A tyrosine stands where a loop of the target runs into a strand, and the edge of that strand offers backbone hydrogen bonds to a partner. The target is a peptidase A2 domain-containing protein from a Rhodothermaceae bacterium, and the binder is a 78-residue minibinder. All structures and binding outcomes here are computed, and none is measured.

Target sequence: MPSFESTIQNNQPLLTVQVSIPNSNLPNSSAGFVALLDTGAQLTSLSPKVPQTLGLMQIGTGTIVPASGQHINVPKFHVRIDIPIATNVQLKGGGQYQSAYLQGKDMDVFQLPFQPPNYDVLLGMDFISLFHITLFRGRFILSN

Starting binder: QDERERRDSVFLRVERDEGGRIVAIVAFSADGELTAQGVLDLMKALDDNRLVVDGRPFTESDKSVIRAFLEHFLSALQ

The predicted pose of the binder on its target:
């Protein structure tokens, strides 16, 4: 079964994702970032570090309502987000292969008004719903 | 045994689209089954900038993506 699997540390399912500028031929239009898998979030967001690192062009604004209840206008970007989904099919014999394909989608995302201390991407259900998700005994699996 | 260790090679191939986005990562052993130790050796080589393409090591950003794949693969082997 093609999947990504890792451990959950301190009750946080963290993984590295690739964030890219869709359909870009420019150098340095993609990079890896630490993401938090958050099934309690409907929408995916980026820390300010991500647009700064990639030079993302703002495509608009959105409004978020934090716990304070005051609306905050935040930048919106169009990106591609991928995770490495491995196939465990060819692990034996001379010249064996283990491969991962980067899988995800192009999507609109919002910038967080703060920099989280231990992740740069908050993956919400708009992304997570692409996969089957399993949480079991301190591990998480995303499969398709 | 020592002679075999000197000749064992583990390779990493990274496939990219025209914009340089990583689209596939392939790890393999030239002369045997890819082992957990082989993957650990590859991860160290990645971190030490000993894996090069056209004489250039991977960027830190690319390393983070590649490392995530190798950690996943290592976990599947253990």

The binder's third strand initially pairs with target Q98, A100 and L102, placing binder V26 and F28 against that tyrosine, Y97. Its second helix lies across target T16, Q18 and A31. Each round mutates the parent sequence, meaning the best design so far, and is compared with it.

## Round 1: E33→R

E33→R is predicted to bind worse. Binder E33 is a loop residue that only grazes target G93 and Q96, and the arginine variant cannot be placed reliably. The charge reversal may be unfavorable near target K92, though the contacts do not establish a cause.

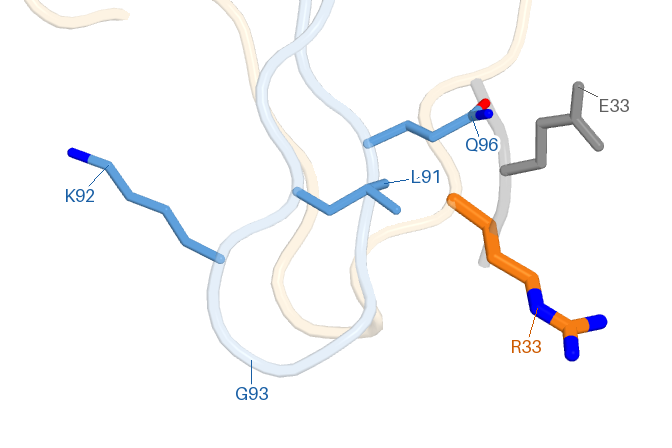
E33→R near target K92, G93 and Q96, with the old side chain gray, the new one orange and target residues blue. These views use one predicted model apiece and draw its polar contacts as dashes; some don't hold up in repeat predictions, and the text doesn't count them.

## Round 2: E18→K and R21→Y

Together, E18→K and R21→Y are expected to reduce affinity. Binder E18 hardly reaches target N25, whereas binder R21 rests against target S20 and R80 and forms a salt bridge with D82. Tyrosine cannot supply that charge, a plausible cost, but the variant's placement is uncertain and the mutations are not tested separately.

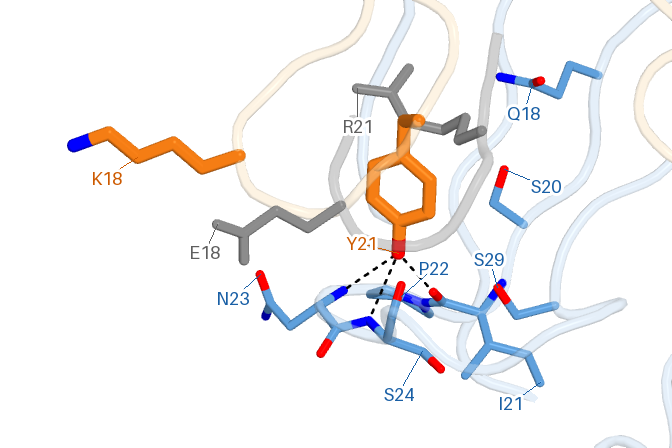
R21→Y and E18→K near target Q18, S20, N23 and S24.

## Round 3: I25→A and A68→I

With I25→A and A68→I, the design comes out far ahead in the prediction and becomes the parent sequence. On the binder strand, A25 keeps the backbone hydrogen bond to target A100 but gives up isoleucine's contact with L102. On the helix, I68 extends alanine's contact with target T16 to Q18 and P84.

The binder also shifts: its S61 gains hydrogen bonds to target N28–S30, while its I22 loses one to Q18. Trimming the strand and enlarging the helix side chain may seat the binder better, although neither mutation can be credited alone.

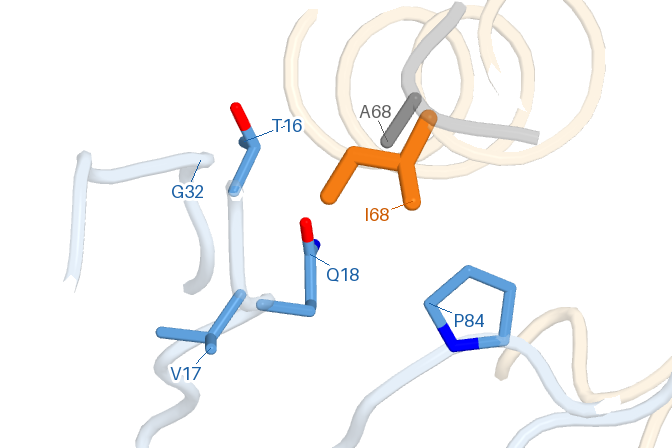
A68→I near target T16, Q18 and P84, with the old binder laid onto the new pose.

## Round 4: E33→K and L34→Q

E33→K with L34→Q is predicted to diminish binding sharply. Binder L34 lies against target Y97 and Q98 and shares a backbone hydrogen bond with Q96, of which glutamine keeps only the Q98 contact. K33 finds no lasting partner. A polar side chain probably covers the tyrosine less well, though the charge reversal may also contribute.

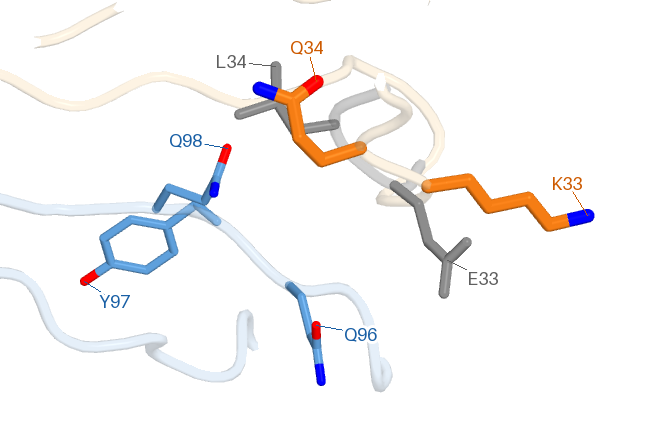
L34→Q and E33→K beside target Q96, Y97 and Q98.

## Round 5: S64→F

S64→F is expected to hurt considerably. The serine, on the binder helix, hydrogen-bonds to target Q18 and touches A31, while phenylalanine makes no consistent contact. Binder S61 also loses its bonds to the backbone of target N28 and S29. The ring is probably too bulky for this close approach, and it has no hydroxyl to offer.

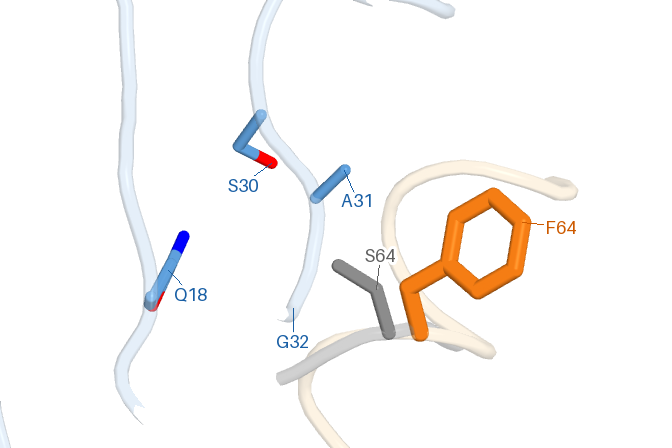
S64→F near target Q18, S30, A31 and G32.

## Round 6: L34→N and S61→A

The variant carrying L34→N and S61→A comes out far behind in the prediction. Binder S61 hydrogen-bonds along the target loop from L26 to S30, which alanine merely brushes. N34 loses leucine's contact with target Y97 and its backbone bond to Q96. Either change could account for the result, since each loosens a separate part of the interface.

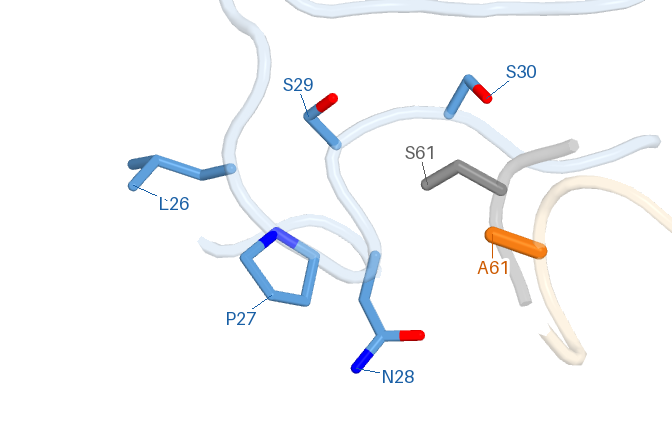
S61→A beside the target loop from L26 to S30.

## Round 7: S61→G and F73→I

Combining S61→G with F73→I is predicted to bind much worse. No dependable binding arrangement emerges, so the new contacts are unknown. Glycine removes the hydroxyl facing the target loop and may destabilize the helix. Isoleucine replaces a binder ring that covers target Q98, S99 and A100, and it may be too short to do the same.

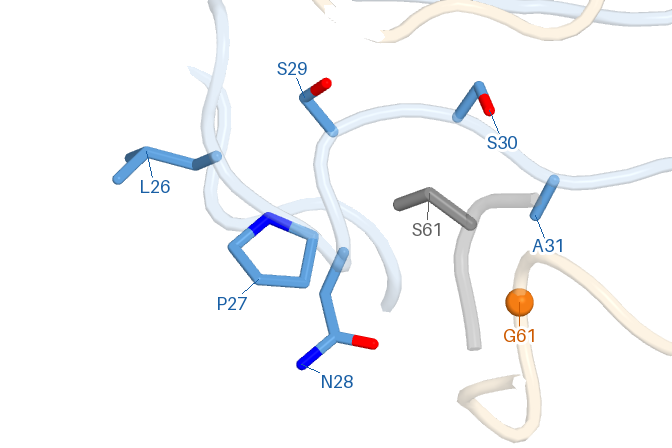
S61→G beside target residues L26 to A31.

## Round 8: R21→W and E60→H

R21→W and E60→H are expected to reduce affinity greatly. In the parent sequence, R21 sits near the like charge of target R80, and E60 only skims target P27 and N28. These marginal contacts do not explain the loss, and the variant has no trustworthy placement to inspect.

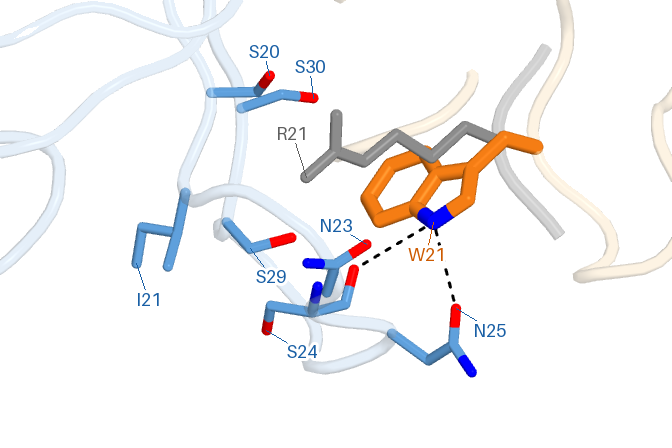
R21→W near target S20, N23, S24 and N25.

## Round 9: A76→R

A76→R is predicted to boost binding and is carried forward. Alanine, near the end of the binder helix, scarcely reaches target Q98. Arginine lies along target A86, Q90 and Q98 and hydrogen-bonds to Q98, suggesting that its length and polar tip both suit this patch. Elsewhere, binder S64 trades its bond to target Q18 for one to the backbone of target G32.

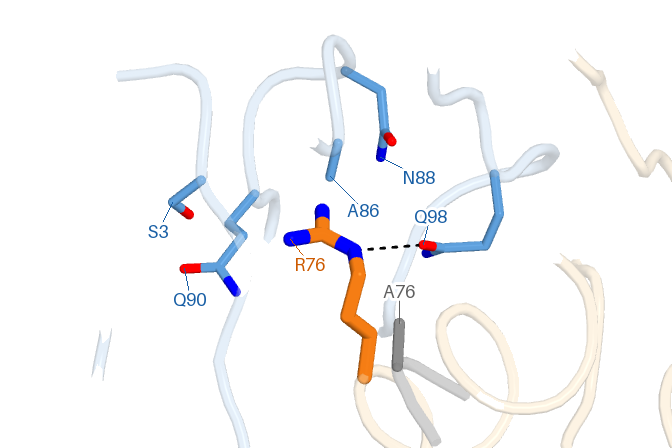
A76→R near target A86, Q90 and Q98.

## Round 10: G32→R and R76→L

Pairing G32→R with R76→L is expected to hurt substantially. Binder loop position 32 stays at the fringe of target Q96 with either residue. L76 still touches target Q98 but loses the hydrogen bond and the reach to A86 and Q90. This fits a need for a long polar side chain, although replacing a flexible glycine may carry its own cost.

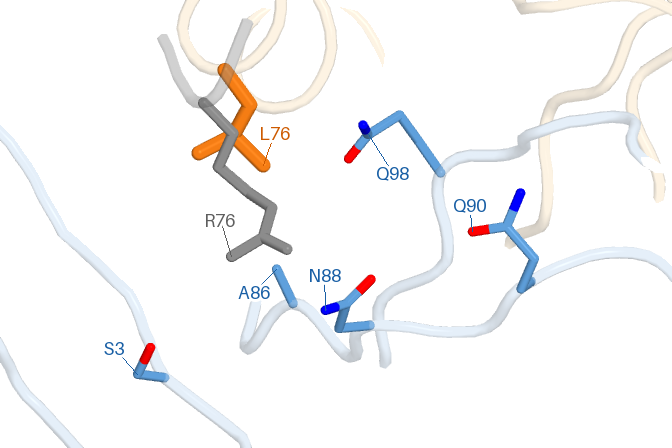
R76→L near target A86, Q90 and Q98.

## Round 11: V26→Q and V65→I

The design with V26→Q and V65→I comes out behind in the prediction. On the binder strand, Q26 keeps valine's contact with target Y97 and adds S99. On the helix, I65 touches target Q18 and L102, just as valine does. The contacts leave the decline unexplained, though valine generally favors strands more than glutamine does.

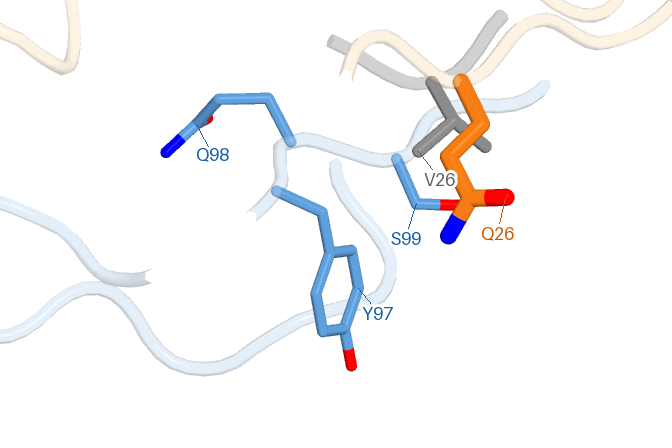
V26→Q beside target Y97, Q98 and S99.

## Round 12: A27→S

A27→S is predicted to diminish binding markedly. Both residues make the backbone hydrogen bond from the binder strand to target Q98. With serine, however, binder R76 lets go of Q98 and bonds to target S3, and binder E33 leaves target G95. The added hydroxyl may disturb the fit around Q98 even while the strands stay paired.

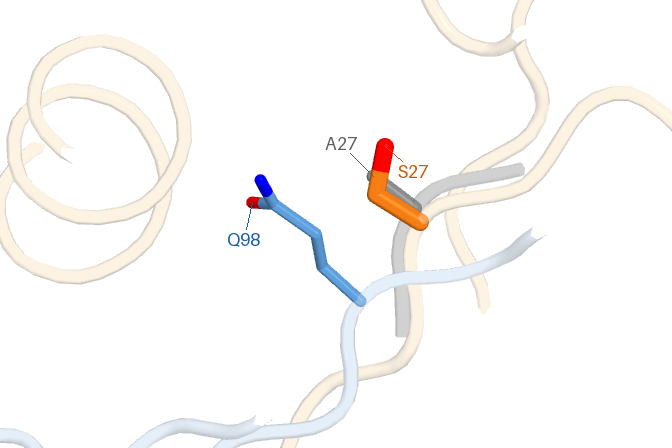
A27→S beside target Q98.

## Round 13: A27→P and E33→S

A27→P plus E33→S is predicted to bind far worse. Binder position 27 loses its backbone bond to target Q98, and position 33 loses touch with G95. The binder shifts, and its V23 and A25 no longer pair with target L102 and A100. Proline lacks a backbone amide hydrogen and fits poorly in strands, making it the likelier cause.

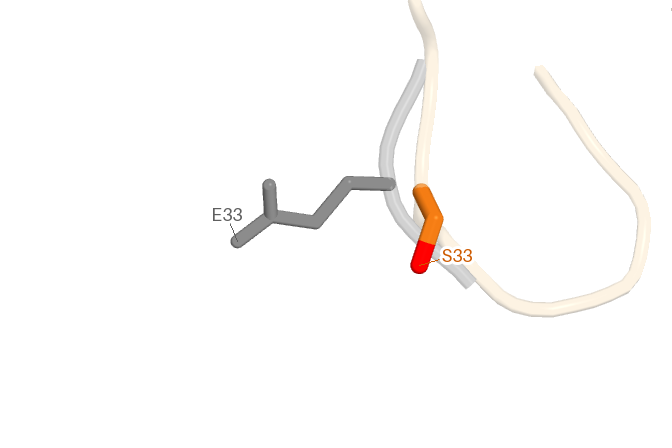
E33→S, with the old binder laid onto the new pose and no target residue close enough to be drawn.

## Round 14: R21→N and R76→K

R21→N together with R76→K is expected to reduce affinity steeply. Binder R21 hydrogen-bonds to target S20 in the parent sequence, whereas asparagine only brushes S24. K76 keeps the positive charge but has just glancing contact with target S3, E5, A86 and Q98. Charge alone may not replace arginine's broad hydrogen-bonding tip, although the loss at position 21 confounds the comparison.

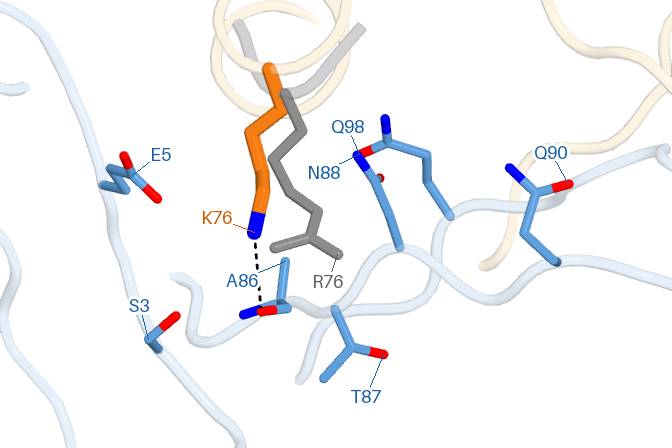
R76→K near target S3, E5, A86 and Q98.

## Round 15: L34→Y and L77→N

L34→Y and L77→N leave the design behind in the prediction. Binder Y34 touches target Q96 and hydrogen-bonds to Q98, but gives up leucine's contact with Y97 and its backbone bond to G95. At the end of the binder helix, N77 largely withdraws from target Q98, and R76 loses its bond there. The new polar contact apparently does not repay these losses.

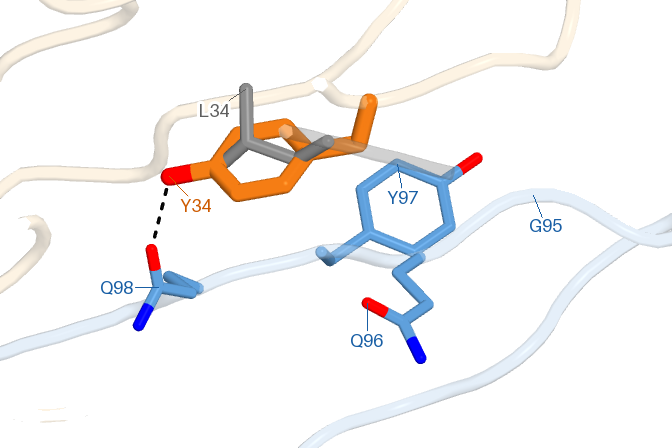
L34→Y beside target G95, Q96, Y97 and Q98.

## Round 16: G19→N and E60→P

G19→N with E60→P is expected to enhance affinity, and both mutations are kept. Binder loop position 19 remains peripheral, grazing target N23 as well as N25. P60 settles against target P27 and N28, where glutamate has no stable contact, and binder S64 regains its bond to target Q18. Proline suits the start of a helix and may steady this one, though its effect is not isolated.

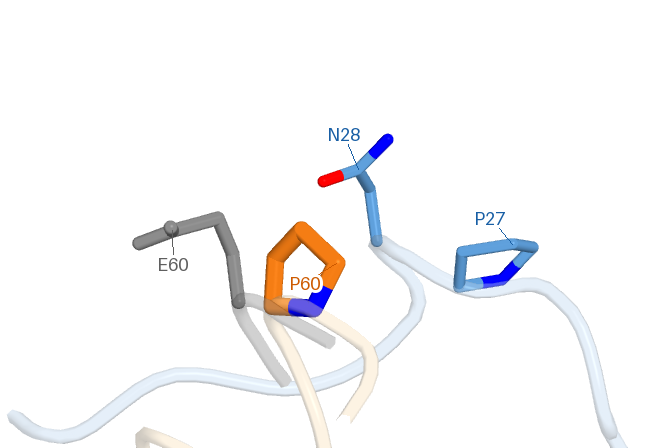
E60→P beside target P27 and N28.

## The resulting design

The best design overall carries G19→N, I25→A, E60→P, A68→I and A76→R. It is predicted to bind far better than the starting binder, and its interface is modelled with confidence.

Final binder: QDERERRDSVFLRVERDENGRIVAAVAFSADGELTAQGVLDLMKALDDNRLVVDGRPFTPSDKSVIRIFLEHFLSRLQ

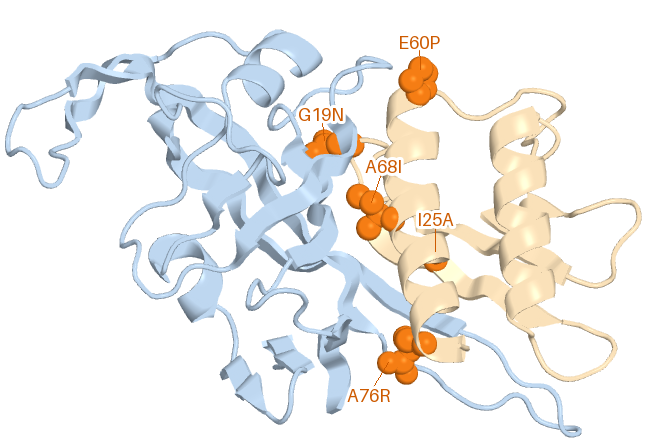
The whole final complex, with the target pale blue, the binder pale orange and side chains that differ from the start as orange spheres.

## What this target wants from a binder

The predictions favor a binder strand paired through V23, A25 and A27 with target L102, A100 and Q98. Alanine is preferred to serine at binder position 27, and binder V26, F28 and L34 give target Y97 nonpolar cover. Every replacement tried for L34 loses that contact, though always alongside another mutation.

Along the binder helix, the predictions favor small hydroxyl side chains at 61 and 64, facing the target's P27–S30 loop and Q18, with proline just before them at 60. Farther along, nonpolar I68, F69 and F73 cover target T16, P84 and A100, and isoleucine at 68 is favored in combination with alanine at 25. Arginine at 76, reaching target A86 and Q98, is the one predicted gain traced to a single mutation.

The predictions argue against bulk at binder position 64, serine or proline at 27, and positive charge at 33. More tentatively, because the evidence comes from paired mutations, they favor keeping S61 and keeping binder R21, which forms a salt bridge with target D82 in the final model.